The target was a bacterial protein with a SnoaL-like domain. Its binding site combined a helical face, a loop bearing an exposed aspartate, and a largely hydrophobic patch bordered by lysines. The binder was a nanobody, numbered here sequentially along its chain.

Target sequence: MSLEEKIVSAVHTYLASFERKDLDAIIDLYADDCWIEDPVGSDRKVGKPALREFYQIAMDAGAKGTLESEIRVAGNEAAFAFCIEIETKKGPMTINPIDVMTFNEEGKITSMRAFFGPRNQRMV

Starting nanobody: QVQLQESGGGLVQAGGSLRLSCAKSGRSSSIQVWGWFRQAPGKEREFVAAILGGDRNTNYADSVKGRFTILRDKGMNTAYLQMNSLEPEDTAVYYCAANRLFFFDEEVFEFWGQGTQVTVSS

The two are predicted to dock like this:
Amino acid sequence: MSLEEKIVSAVHTYLASFERKDLDAIIDLYADDCWIEDPVGSDRKVGKPALREFYQIAMDAGAKGTLESEIRVAGNEAAFAFCIEIETKKGPMTINPIDVMTFNEEGKITSMRAFFGPRNQRMV
Amino acid sequence: QVQLQESGGGLVQAGGSLRLSCAKSGRSSSIQVWGWFRQAPGKEREFVAAILGGDRNTNYADSVKGRFTILRDKGMNTAYLQMNSLEPEDTAVYYCAANRLFFFDEEVFEFWGQGTQVTVSS
């Protein structure tokens, strides 16, 4: 597979893993020397142990991820818009981020930054 | 389990300033959202301010814009509410709230403090 094909496949697996609650699948998309900012401006979470904790919270909350745009790939980087839907006591709520990811030559995520703020969340 | 404790409430004259603190304790994941709410006697609890992730990702009730500032200490597990130009109408019990998820809606905040009284005299 080309690097581009690996990147597109990784983004699809990333989103699909939330509903499946497949923590190992989402963590295996990352390189060992990875970090995330989610949302941008938050304290960075560095390395797979921190990421396991982060994604487990989303999965415990019943997150479902749905792609809302074509995946833009340029070199070793990708950007895409998507929706995360979570069930709450008040009903379903959504966040509509744009993620920007960087990848290594093996197609593993080296960084992820999620762009969203208070204007990008809604009760459904 | 995360526990939140407010401090810094008290009596202040109109036009004065007060800074509330909210300390998180217990073993927990990172907090994604900090919020401040307030409840005056005989009224429903109302939103005051929230901070989502970074220092600039903030939201305020219209009644406090320009007078109140929500802040957090990175790595210190503490949030603050700086209240300037206080008015008697700001008199209320102030509650801090926190969430591991990214929502700031009152009904979905996971953790709440006990509240601290702020009284603004004429």

At the start, CDR1 reached the target's helical E53, framework R72 paired with target D43, and CDR2 and CDR3 met the patch around target P39 and F116. All structures and outcomes here came from computer prediction, with no experiment behind them. Each candidate changed the nanobody and was compared with the parent, the best design up to then.

## Candidate 1

We begin in CDR3, with F103I, F104Y and V108L. F103 had lain against target I86, M93, T94, I95 and Q121, F104 against P118 and Q121, and V108 against T88 and M93.

Together, the changes were predicted to stabilize the complex, and this became the parent. The pose shifted: I103 kept only target M93, L108 met T88 and K90, and Y104 extended onto F116 and G117, which CDR2 released. Tyrosine's broader coverage may have helped, though its contribution was not isolated.

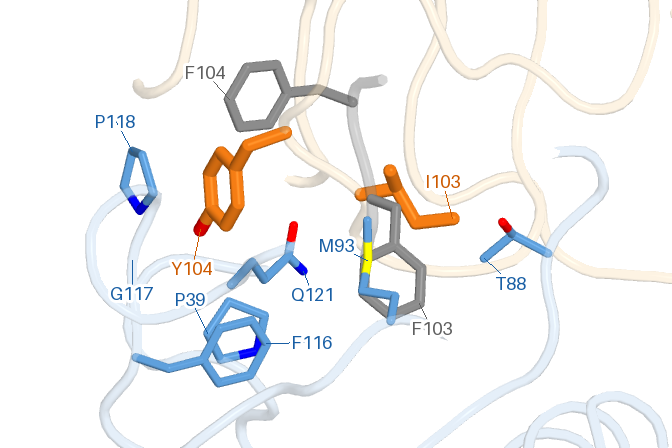
F104Y and F103I near target M93, F116, P118 and Q121, with old side chains gray, new ones orange and target residues blue. These views use one predicted model apiece and draw its polar contacts as dashes; the text goes by what most predictions agree on, which may be fewer bonds.

## Candidate 2

Next came S29T in CDR1 and G53S in CDR2. S29 had only grazed target E53 and I57, and G53 had brushed target D43.

The pair was predicted to stabilize the complex and was carried forward. T29 hydrogen-bonded to target E53, S53 to the backbone and side chain of D43, and the neighboring G54 backbone also reached D43. Small hydroxyl donors probably suited these acidic groups.

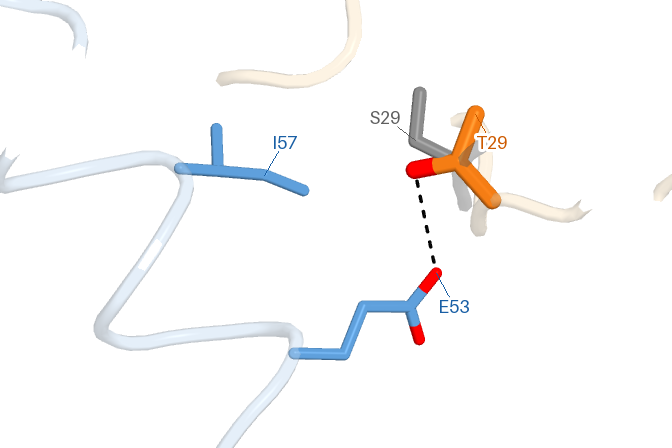
S29T beside target E53 and I57.

## Candidate 3

This candidate combined S53G, F102Y and L108A. S53 had bonded to target D43, F102 had rested on P39, S42 and F116, and L108 on T88, K89 and K90.

Strong destabilization was predicted, so the parent stayed. Y102 kept the ring's contacts and added target D38, but G53 lost the bonds to D43 and A108 reached only T88. Trimming those side chains plausibly contributed.

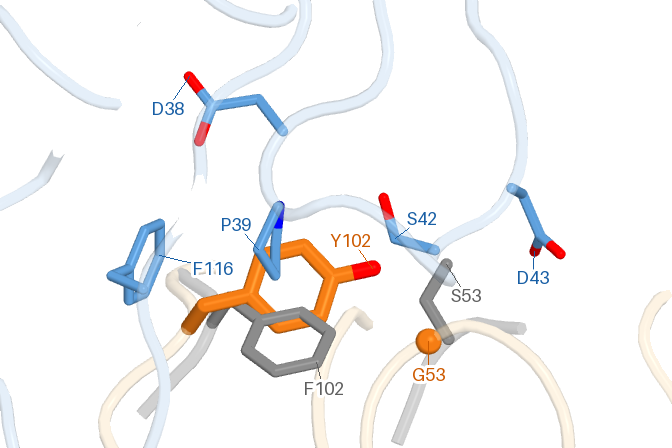
F102Y and S53G near target P39, S42, D43 and F116.

## Candidate 4

Y104V and L108E both altered CDR3. Y104 had covered target F116, G117, P118 and Q121, while L108 had lain along T88 to K90.

The complex was predicted to be much less stable. E108 found hydrogen bonds to target T88 and the K89 backbone, but V104 had no lasting contact. Valine was probably too short to replace the ring.

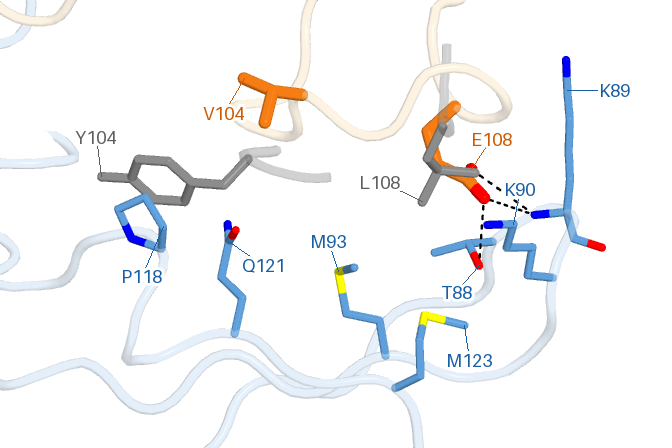
L108E and Y104V near target T88, K89, P118 and Q121.

## Candidate 5

With S30H and S53K, two serines grew larger. S30 had hydrogen-bonded to target E53, and the binder's S53 to target D43.

These changes were predicted to destabilize the complex sharply. H30 scarcely reached its glutamate. K53 formed no salt bridge with target D43, turning instead to V40 and G41, and the G54 bond to D43 vanished. Lysine's length seemingly outweighed its complementary charge.

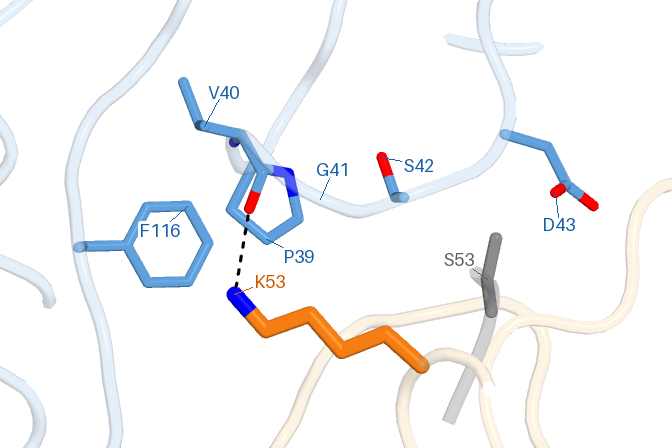
S53K beside target V40, G41 and D43.

## Candidate 6

F102N and Y104D exchanged aromatic rings for small polar groups. F102 had touched target P39, S42 and F116, and Y104 the stretch from F116 to P118, plus Q121.

The prediction was a less stable complex. Both positions kept their backbone bonds to target Q121, but N102 lost S42 and D104 packed only against P118. Backbone bonding apparently could not substitute for the rings' surface.

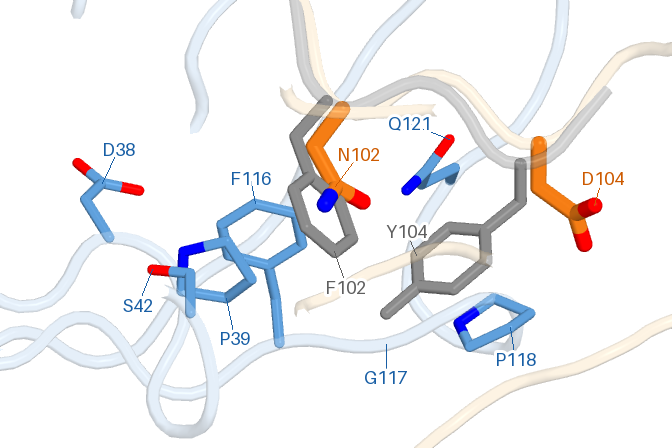
F102N and Y104D near target P39, F116, P118 and Q121.

## Candidate 7

In CDR1, the changes were S30I and Q32E. S30 had hydrogen-bonded to target E53, and Q32 to target K45.

This pair was predicted to stabilize the complex, making it the new parent. I30 kept the backbone bond and settled against target E53, F54 and I57, while E32 formed a salt bridge with K45. Binder S28 also reached E53, although binder S53 lost its bond to the D43 side chain. Hydrophobic packing, charge pairing or both could explain the gain.

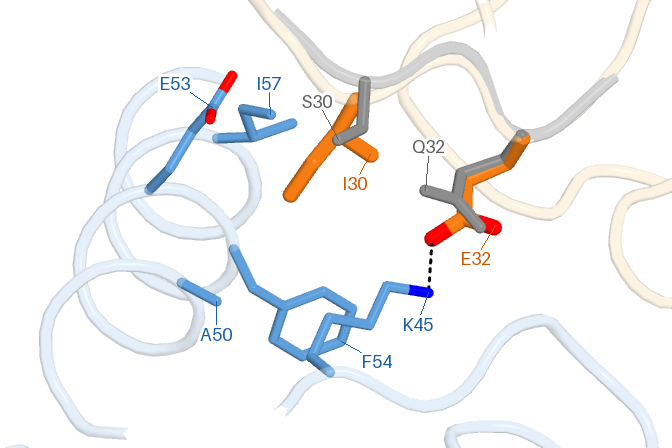
S30I and Q32E near target K45, E53, F54 and I57.

## Candidate 8

L101F and F102W enlarged neighboring CDR3 residues. L101 had leaned on target I57, and F102 on P39, S42 and F116.

A large loss of stability was predicted. F101 added target A61 and I86, and W102 kept its partners, but binder S28 and T29 lost hydrogen bonds to E53, and Y104 left F116. The extra bulk may have displaced other parts of the interface.

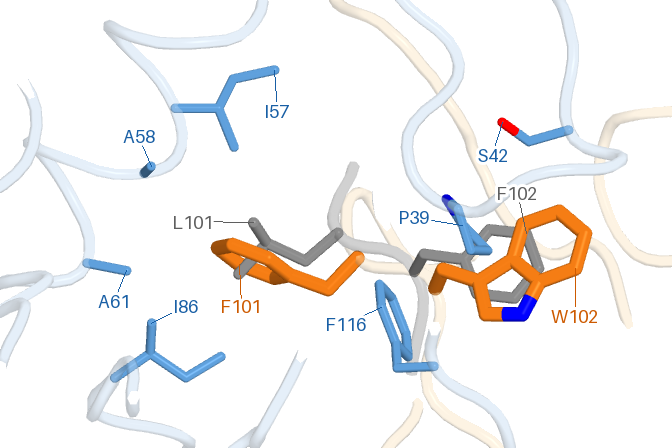
F102W and L101F near target P39, I57, A61 and F116.

## Candidate 9

Here the changes were Y104H and E107W. Y104 had spanned target F116 to P118 and Q121, and E107 had formed a salt bridge with K90.

They were predicted to destabilize the complex. H104 gained a hydrogen bond to target Q121 but lost F116, and W107 hardly met K90. The smaller ring's reduced coverage was one likely cost.

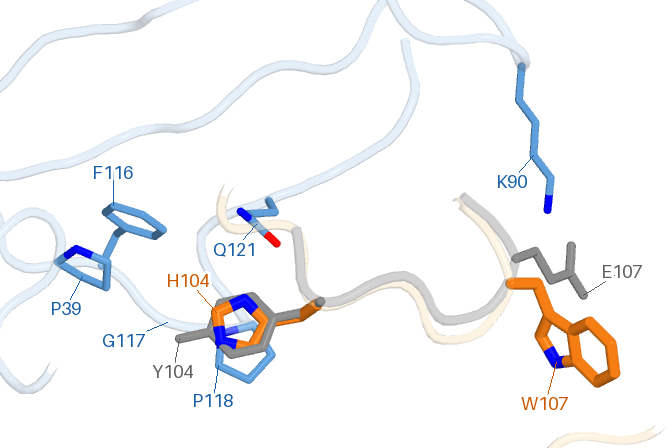
Y104H and E107W near target K90, F116 and Q121.

## Candidate 10

F102W returned, now with Y104L. F102 had sat against target P39, S42 and F116, and Y104 against F116 to P118 and Q121.

Predicted stability fell. W102 traded target S42 for P118, while L104 merely skimmed P118 and lost the backbone bond to Q121. Hydrophobicity alone seemed insufficient at 104.

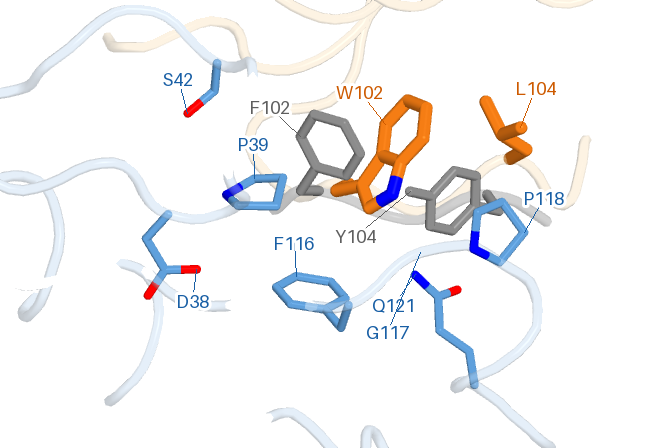
F102W and Y104L near target P39, F116, P118 and Q121.

## Candidate 11

I30M, G54D and L101G involved all three CDRs. I30 had packed against the target helix, the binder's G54 backbone had bonded to target D43, and L101 had touched I57.

The set was predicted to be strongly destabilizing. No reliable pose emerged, so contacts could not explain it. Placing an acid near target D43 and removing leucine's packing were both plausible costs.

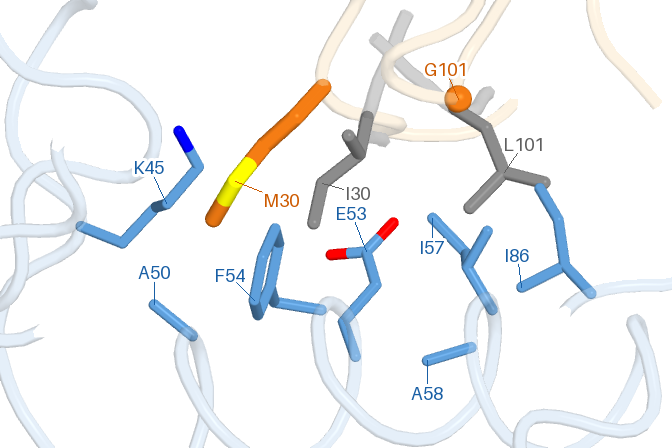
I30M and L101G near target E53, F54 and I57.

## Candidate 12

E32Q, D55R and F102Y came together. E32 had paired with target K45, D55 had no steady partner, and F102 had contacted P39, S42 and F116.

The model predicted destabilization. Q32 hydrogen-bonded to target K45 and the D38 backbone, R55 found no partner, and Y102 lost S42. Binder I30 also left I57. Giving up the salt bridge may have been part of the cost.

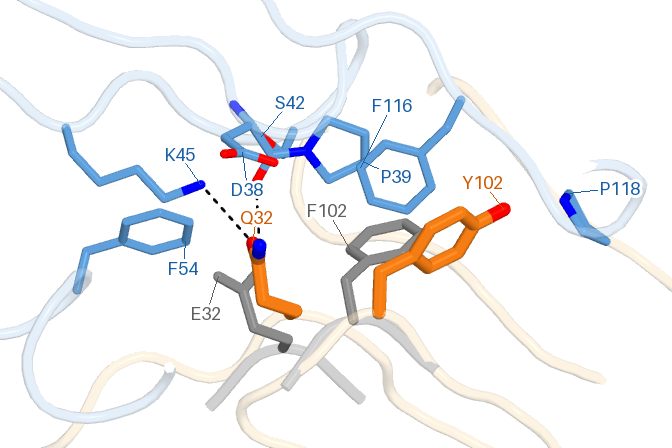
F102Y and E32Q near target P39, K45 and F116.

## Candidate 13

E107D and L108V shortened adjacent side chains. E107 had paired with target K90, and L108 had rested on T88 and K90.

Predicted stability was essentially unchanged, and the parent was retained. V108 kept the same partners, while neither D107 nor binder D105 bridged to K90. Those salt bridges probably contributed little, as is common at exposed edges.

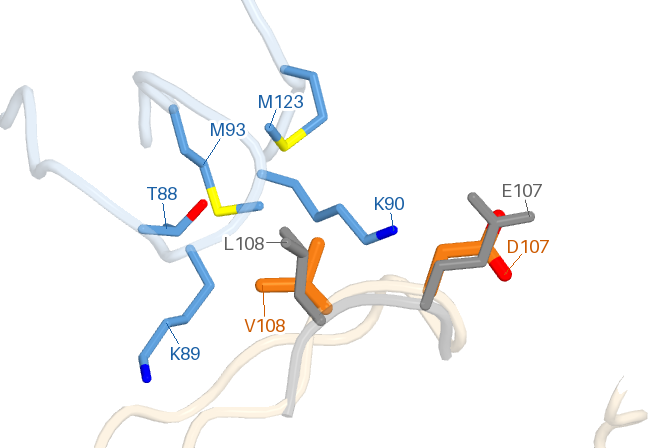
L108V and E107D beside target T88 and K90.

## Candidate 14

The next pair was I103L and D105N. I103 had touched target M93, and D105 had paired with K90.

Neither stabilization nor destabilization was predicted, so the parent remained. L103 lightly brushed target I86, M93 and Q121, and N105 drifted toward Q121 and M123. Both positions appeared tolerant of conservative changes.

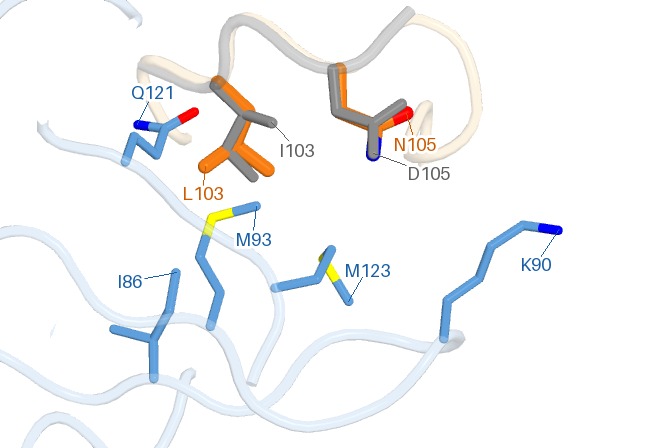
I103L and D105N near target K90, M93 and Q121.

## Candidate 15

I103E introduced a charge, and Y104F removed a hydroxyl. I103 had lain on target M93, and Y104 across F116 to P118 and Q121.

The pair was predicted to destabilize the complex severely. E103 made only glancing contacts, F104 had no steady ones, and binder L101 left target I57. Since phenylalanine at 104 had engaged the target in the starting design, a charge beside hydrophobic M93 was the likelier disruption.

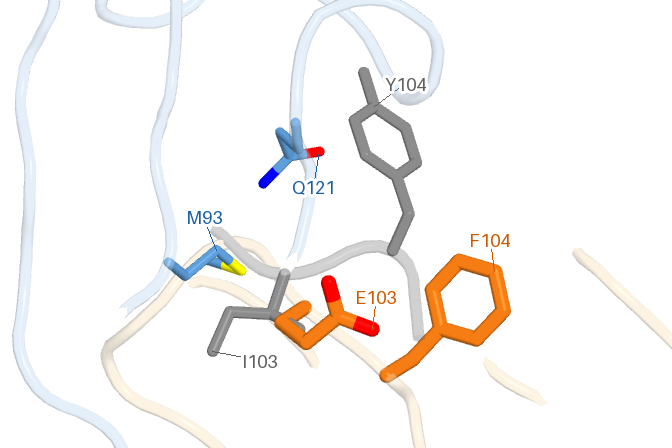
Y104F and I103E near target M93 and Q121, with the old binder laid onto the new pose.

## Candidate 16

This candidate carried T29H, G54Y and E107D. T29 had hydrogen-bonded to target E53, the binder's G54 backbone to D43, and E107 had paired with K90.

A far less stable complex was predicted. H29 kept only its backbone bond, and D107 still bridged to target K90. Y54 lay on target G41 and S42, while binder positions 53 and 54 both released D43, suggesting that the ring disturbed a close fit.

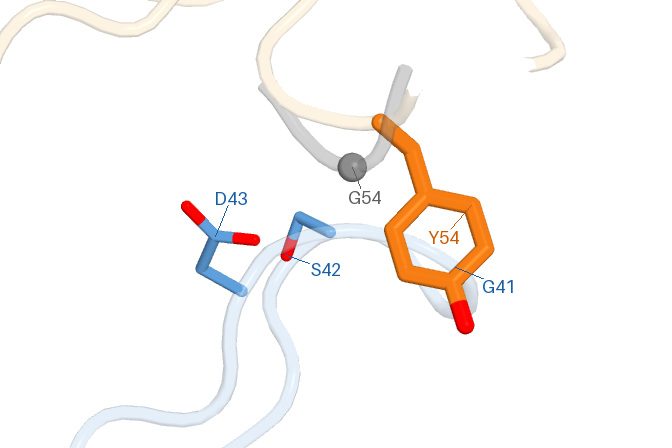
G54Y beside target G41, S42 and D43.

## Candidate 17

S28N, S53G and Y104H were combined. S28 had bonded to target E53, binder S53 to the D43 backbone, and Y104 had covered F116 to P118 and Q121.

Predicted stability dropped steeply. N28 and G53 barely reached their former partners, binder G54 switched from target D43 to G41, and H104 again missed F116. Small losses across all three loops probably added up.

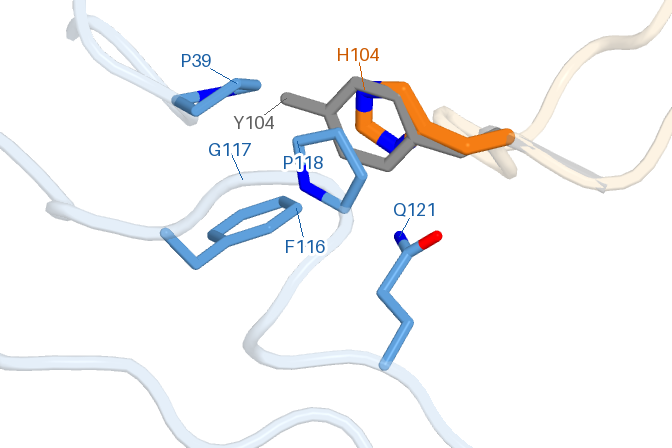
Y104H near target F116, P118 and Q121.

## Candidate 18

F102L and D105H both lay in CDR3. F102 had packed against target P39, S42 and F116, and D105 had paired with K90.

The changes were predicted to destabilize the complex greatly. L102 packed only on target P39, H105 moved onto M93, and CDR1 lost bonds to E53. Because D105N had been tolerated, the missing ring at 102 seemed a likelier cause than the missing charge.

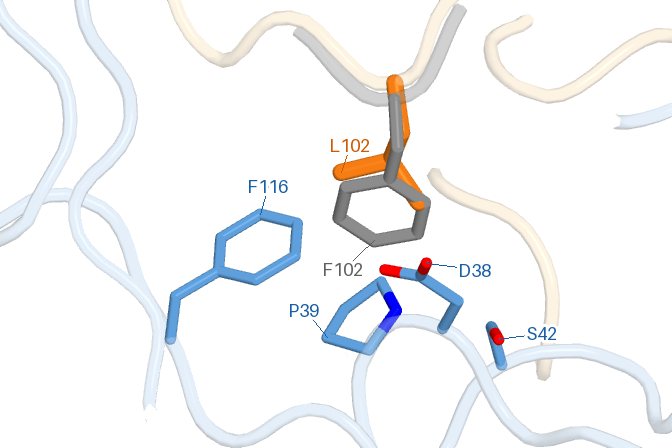
F102L near target P39, S42 and F116.

## What the target wants

The best design was candidate 7, carrying S29T, S30I, Q32E, G53S, F103I, F104Y and V108L. It had a confidently modelled interface and was predicted to form a far more stable complex than the start.

Final nanobody: QVQLQESGGGLVQAGGSLRLSCAKSGRSTIIEVWGWFRQAPGKEREFVAAILSGDRNTNYADSVKGRFTILRDKGMNTAYLQMNSLEPEDTAVYYCAANRLFIYDEELFEFWGQGTQVTVSS

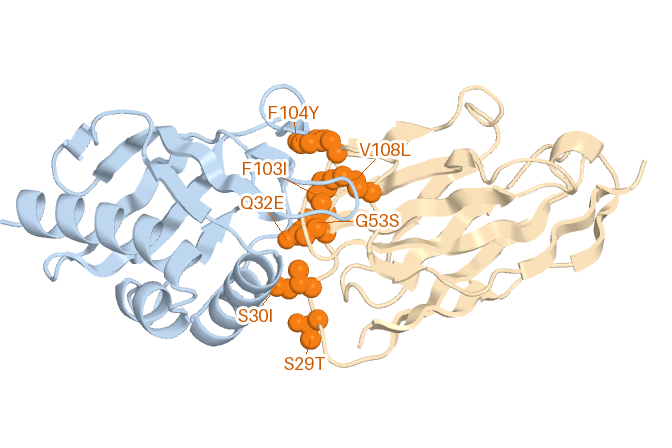
The final complex, with the target pale blue, the binder pale orange and side chains differing from the start as orange spheres.

Because changes always came in groups, preferences at single positions remained inferences. In CDR3, the predictions favored phenylalanine at 102 against target P39 and F116, and tyrosine at 104 across F116 to P118, both with backbone bonds to Q121. They favored medium aliphatic side chains at 101, 103 and 108, facing target I57, M93 and T88 respectively.

In CDR1, they favored small hydroxyl residues at 28 and 29 for target E53, isoleucine at 30 against F54 and I57, and glutamate at 32 opposite K45. In CDR2, serine at 53 and glycine at 54 suited target D43, which also paired with framework R72. Salt bridges to target K90 looked optional.

The predictions argued against replacing the rings at 102 and 104, adding bulk at 53 or 54, putting a charge at 103, and stripping away the side chains at 53, 101 or 108.